Side-chain requirements of a minibinder directed at a plant glycine cleavage H protein

The site considered here, on the mitochondrial H protein of the glycine cleavage system of green plants, poses a problem of mixed chemistry. Exposed valines and a phenylalanine lie among acidic side chains, with lysines and threonines nearby. Covering nonpolar groups is generally favorable, but taking water away from their charged neighbors is costly, and a binder must balance the two on a single surface.

The target sequence is: MALRIWASSTAKALRLSSASRPHFSPLFRCFSSAAVLDGLKYANSHEWVKHEGSVATIGITDHAQDHLGEVVFVELPEVGGSVTKATGFGAVESVKATSDVNSPISGEIVEVNSKLTKTPGLINKSPYEDGWMIKVKPSNPSELDSLMGPKEYTKFCEEEGAAAH

The starting binder, 67 residues forming two helices joined by a loop, is: NFERLLREFLEMLEIFDRILERMERYYSRNRGKPGYDEEEAEEAIERVREAEERERRKYFERFRALQ

Predicted complex (target, then binder):
Amino acid sequence: MALRIWASSTAKALRLSSASRPHFSPLFRCFSSAAVLDGLKYANSHEWVKHEGSVATIGITDHAQDHLGEVVFVELPEVGGSVTKATGFGAVESVKATSDVNSPISGEIVEVNSKLTKTPGLINKSPYEDGWMIKVKPSNPSELDSLMGPKEYTKFCEEEGAAAH
Amino acid sequence: NFERLLREFLEMLEIFDRILERMERYYSRNRGKPGYDEEEAEEAIERVREAEERERRKYFERFRALQ
């Protein structure tokens, strides 16, 4: 899945291209993963979910975009379609790798971020805000309970990086 | 060494070929639908070709350094 492609894209090169990262302090970023926001849920394939009322917003994490490098094309699904947990709904294409993007939850697609077709670099510059990919009305909200919180995701990323050494 | 660099270069070209092929399929599926904008599609393809050209120049510099 996205992790497979991510790992096969030569992680060293992606880390060297981290010049696009936010200007947070190096110590904070180096000790934990790239920015990991409170209030979100995370999948181990590096997607985030923000659940607000009856709608969940989905994108890829700062960690994922940093490893991908410059995003040049984003493939998005159609509104009215459905997504299934752990199943691909779209793709993020970068100069170094292609990555299928999996949905962390099941539900109906109610909105897509059409700005990404014109400005795919929003994934790099603003992964948690302007770079969101789809909005979904969850069909099974209990699926959110199986996702990682911010502390668990931070630990997951640290362990994943240590195993790559 | 030259052989490793050449392999990396060829892999990069394959990545861009796959990106452009995927974009062609995407825009072909969406052509004619409400909201489709041919100019936006052309601009997106041009951005990808410009990114490919930047990567080619980086590789040519690395090949020159091996001489």

Each round makes one mutation in the reference, which is the best design up to that point. All structures and effects on binding are computational predictions, and none has been measured.

(1) The first mutation is I15L, in helix 1, where the isoleucine rests against target K96. Predicted binding is improved, and the variant becomes the reference. The leucine keeps the contact with K96 and also reaches target A97, while the binder shifts on the site. The two side chains are equal in size, so the gain plausibly comes from shape: leucine branches farther from the backbone, which may fit this surface better and is also more favorable in a helix.

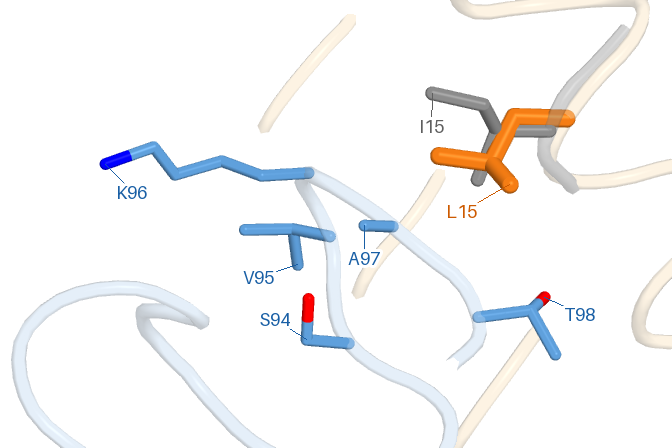
I15L beside target S94, V95, K96, A97 and T98, with the old binder superposed on the new pose, the old side chain in gray, the new one in orange and target residues in blue. Dashes in these pictures mark polar contacts in a single prediction; a bond that most other predictions lack is treated as absent in the text.

(2) F60M replaces a helix 2 phenylalanine that has no persistent contact with the target. Predicted binding is essentially unchanged, and the reference keeps F60. The methionine makes no lasting contact either, which suggests that the interface does not depend on an aromatic ring here.

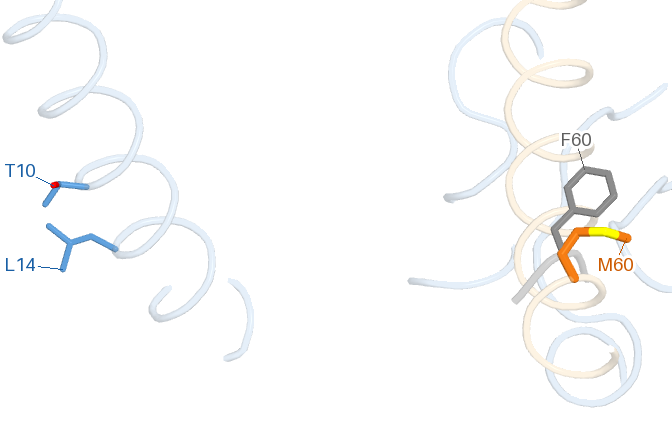
F60M, shown with target T10 and L14.

(3) R25K exchanges one basic residue for another in helix 1, where the arginine does not steadily engage the target. The variant scores above the reference and replaces it. The lysine also stays off the target, but other contacts change: binder R22 now lies against target T98, and binder R29 loses a salt bridge to target E75. The benefit may therefore be indirect, arising from a rearrangement of the neighboring arginines.

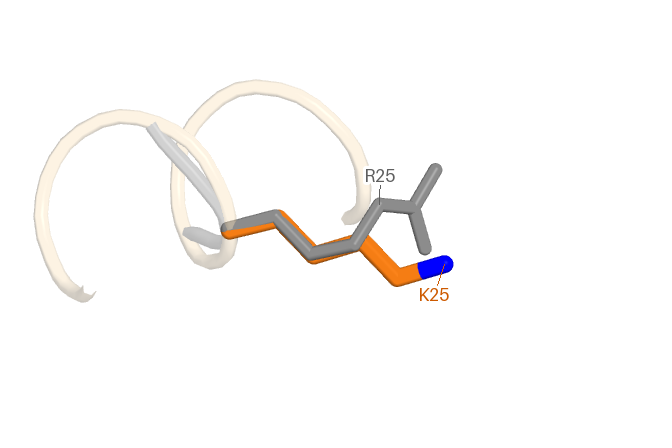
R25K, with the old binder superposed on the new pose and no target residue near enough to draw.

(4) R22Q alters the helix 1 arginine that forms salt bridges with target E75, E93 and D100 and leans on T98. The predicted effect is negative, and R22 is retained. Glutamine only grazes E75 and E93, and the binder moves. Binder R29 regains its salt bridge to E75, but this apparently does not make up for removing a positive charge from within the acidic cluster.

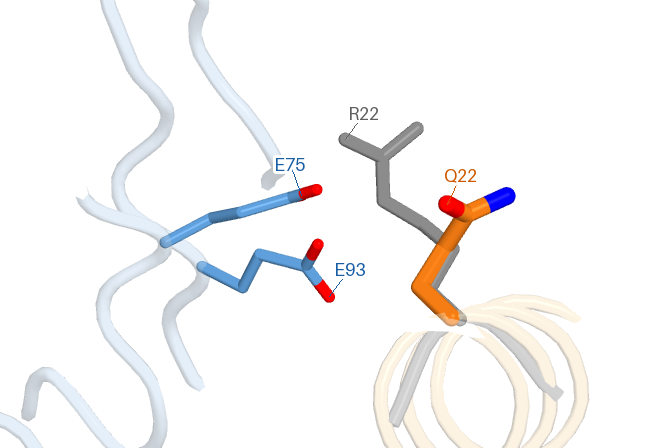
R22Q near target E75 and E93, with the old binder overlaid on the new pose.

(5) R22T places threonine at the same position, in exchange for the arginine that pairs with the target's acidic cluster. This variant comes out far behind in the prediction and is set aside. Like glutamine, threonine makes only marginal contact with target E75 and E93. Both results point to a need for a long, positively charged side chain, and the larger loss here may reflect threonine's shorter reach and its β-branching, which helices accommodate poorly.

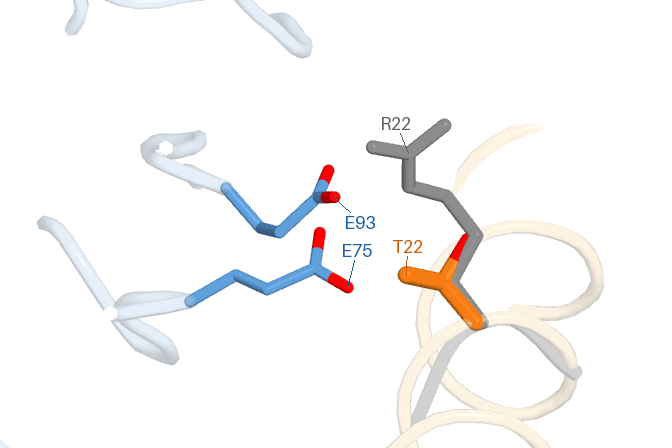
R22T near target E75 and E93, with the old binder overlaid on the new pose.

(6) K58Y puts an aromatic ring in place of a helix 2 lysine that has no regular partner on the target. Predicted binding is reduced, so the lysine stays. The tyrosine finds no partner either, although the binder repositions and its E55 is no longer close to the like charge of target E70. That separation would ordinarily be expected to help, so the contacts do not explain the result.

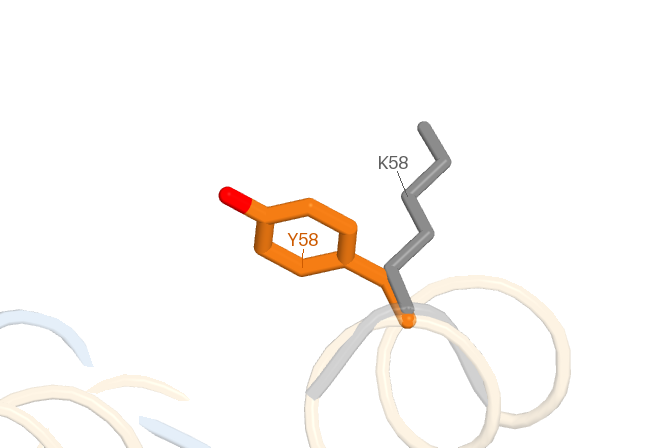
K58Y, with the old binder superposed on the new pose and no target residue within drawing range.

(7) M23P changes a helix 1 methionine that sits against the ring of target F73. The variant scores far below the reference and is discarded. Proline still touches F73, but binder Y27 no longer does, and binder R47 stops packing against target K118. Binder R22 trades its contact with target T98 for packing against F73 and E93, and binder R29 pairs with target E75. Proline lacks the amide hydrogen needed for helical hydrogen bonding, so a distorted helix is a likely source of these widespread changes.

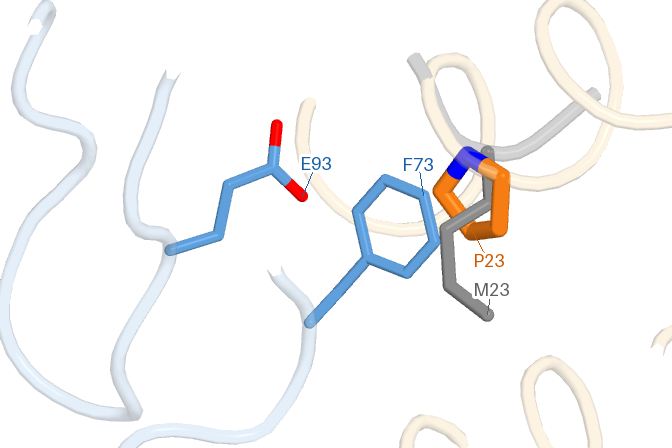
M23P with target F73 and E93, the old binder being aligned to the new pose.

(8) E40R reverses the charge of a helix 2 glutamate that hydrogen-bonds to target T117 and lies against K118. The predicted effect is negative, and the reference stands. Arginine holds neither contact. It probably cannot replace the carboxylate as an acceptor for the threonine's hydrogen bond, and its charge may be unwelcome beside the target lysine.

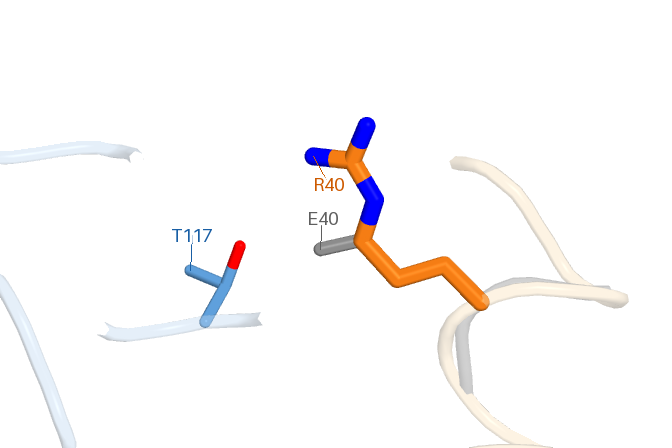
E40R with target T117, the old binder being aligned to the new pose.

(9) L20F enlarges a helix 1 leucine that makes no sustained contact with the target. The variant scores about level with the reference and is not adopted. The phenylalanine also remains outside the interface, so its extra nonpolar surface appears to be tolerated without being used.

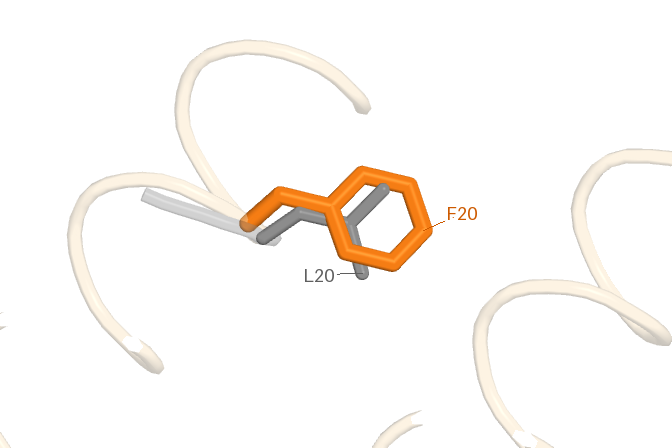
L20F, with no target residue close enough to be shown.

(10) K33R falls in the binder's loop, where the lysine rests against target E78 and forms a salt bridge with it. Predicted binding is effectively unchanged, and K33 remains. Arginine reproduces both interactions, which suggests that either basic side chain can serve this glutamate.

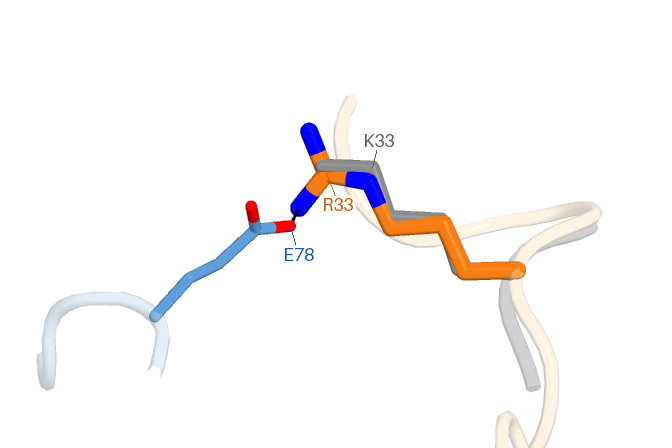
K33R beside target E78.

(11) V48H substitutes histidine for a helix 2 valine in nonpolar contact with target V72. Predicted binding is greatly reduced, and the valine is kept. Histidine makes no stable contact with the target, and new packing between binder R22 and target E93 does not offset the loss. The larger, more polar imidazole probably suits neither the space nor the hydrophobic surroundings at V72.

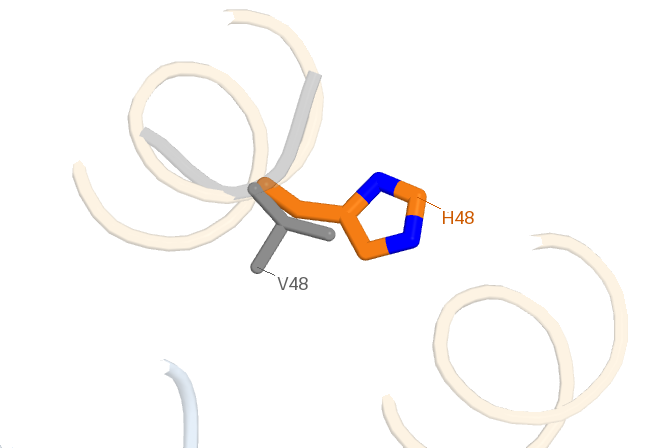
V48H, with the old binder overlaid on the new pose and no target residue near enough to draw.

(12) E39K is a charge reversal in helix 2, at a glutamate with no consistent target contact. The predicted effect is roughly neutral, and the mutation is not carried forward. The binder's placement shifts, but the lysine does not engage the target. The contrast with adjacent binder E40 suggests that local contacts matter more here than the binder's net charge.

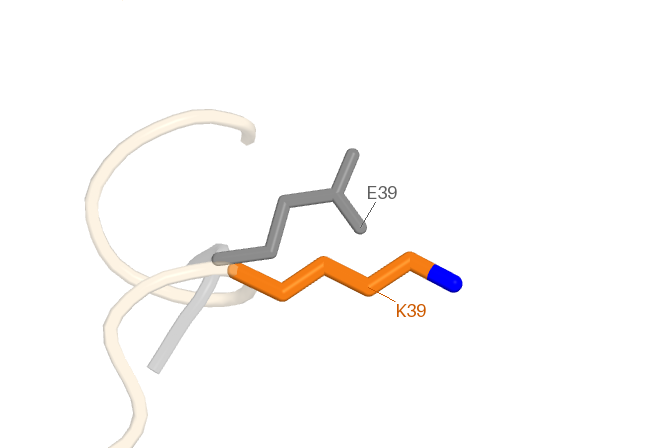
E39K, with no target residue within drawing range.

(13) S28E adds a negative charge to helix 1, replacing a serine that has no lasting hold on the target. The variant comes out about even in the prediction, leaving the reference as it is. The glutamate likewise makes no steady contact, and is presumably too far from the target's acidic groups to be appreciably repelled.

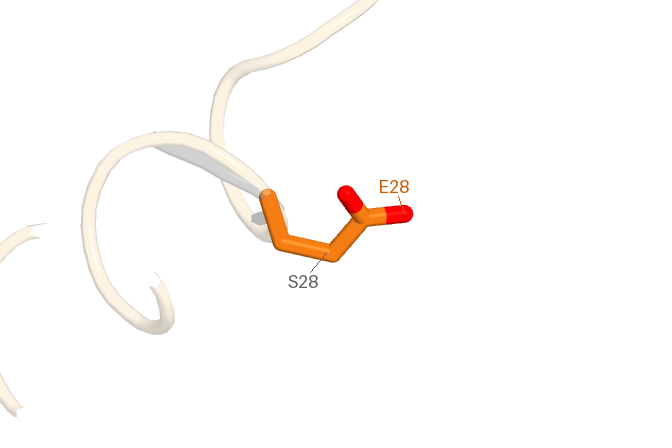
S28E, with no target residue close enough to appear.

(14) R49K shortens a basic side chain in helix 2 that has no persistent target partner. Predicted binding is essentially unchanged, so R49 stays. The lysine gains no contact. The same exchange is favorable at binder position 25, which implies that its effect depends on the surroundings.

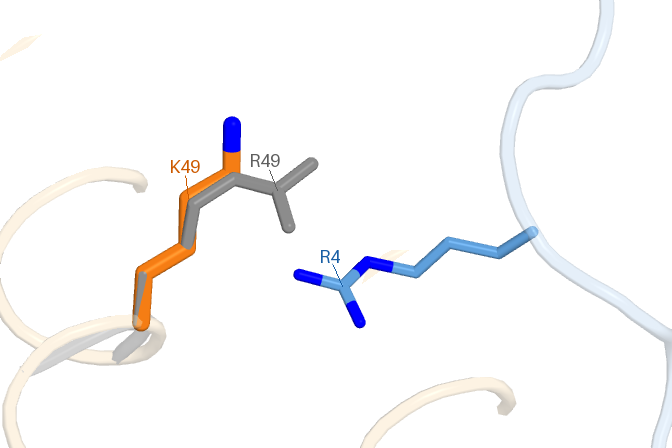
R49K with target R4, the old binder being superposed on the new pose.

(15) N30R lies toward the end of helix 1, where the asparagine only brushes target E78. The variant comes out ahead in the prediction and becomes the reference. The binder adjusts its position, and the arginine donates a hydrogen bond to the backbone of target L76. Its length probably brings within reach a carbonyl that asparagine cannot meet, and its charge may also suit this acidic stretch.

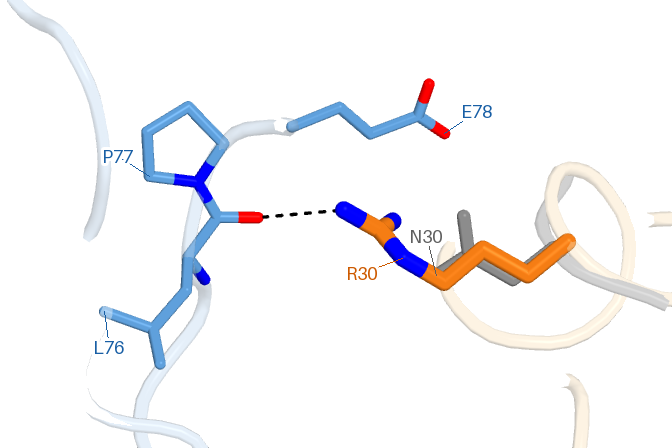
N30R beside target L76, P77 and E78.

(16) E40F returns to the binder glutamate that hydrogen-bonds to target T117 and rests against K118. The variant scores below the reference and is not kept. The pose changes, and the phenylalanine settles on no target residue. Since a basic and an aromatic replacement both fall behind, the simplest inference is that the loss of the glutamate's own contacts is responsible.

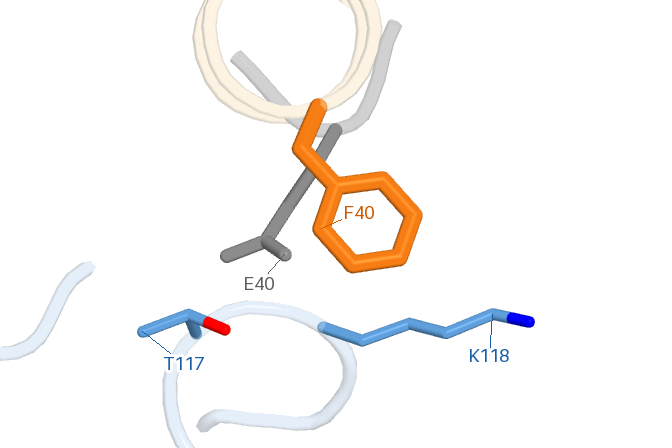
E40F near target T117 and K118, with the old binder overlaid on the new pose.

The best design of the series carries I15L, R25K and N30R. It scores far above the starting binder, and its interface is predicted with confidence.

Its sequence is: NFERLLREFLEMLELFDRILERMEKYYSRRRGKPGYDEEEAEEAIERVREAEERERRKYFERFRALQ

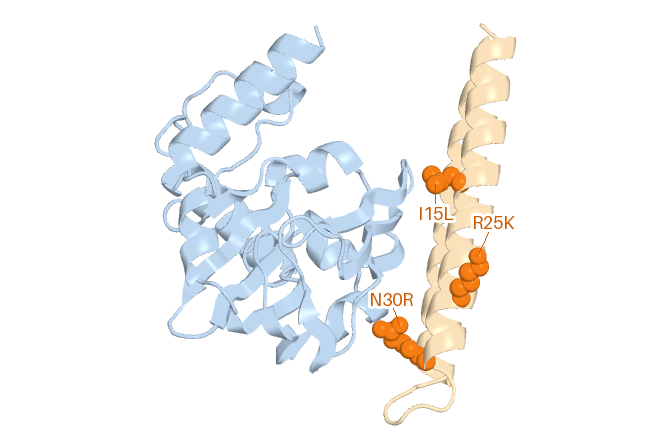
The whole final complex, with the target in pale blue, the binder in pale orange and the side chains that differ from the start as orange spheres.

Taken together, the predictions favor a nonpolar center carried on intact helices. Binder I19 and V48 cover target V72, binder M23, Y26 and Y27 gather on target F73, and binder F16 meets target V95. Of these positions only 23 and 48 are varied, and the results support a helix-compatible residue at the former and a compact hydrophobic one at the latter. At binder position 15, leucine is preferred to isoleucine against target K96 and A97.

Around this center, the predictions favor polar side chains matched to particular partners. Binder position 22 calls for arginine facing target E75 and E93, position 30 for arginine reaching the backbone of target L76, and position 40 for glutamate beside target T117 and K118. Either lysine or arginine serves at binder position 33 opposite target E78, while lysine is preferred at position 25, apparently indirectly. Binder R47 and R54 add modelled contacts with the target backbone and target E70, respectively, although their importance is untested. Mutations away from the interface are mostly neutral, but tyrosine at binder position 58 is disfavored. The main things to avoid in the binder are proline within helix 1, a bulky polar residue at position 48, and the loss of either the positive charge at position 22 or the carboxylate at position 40.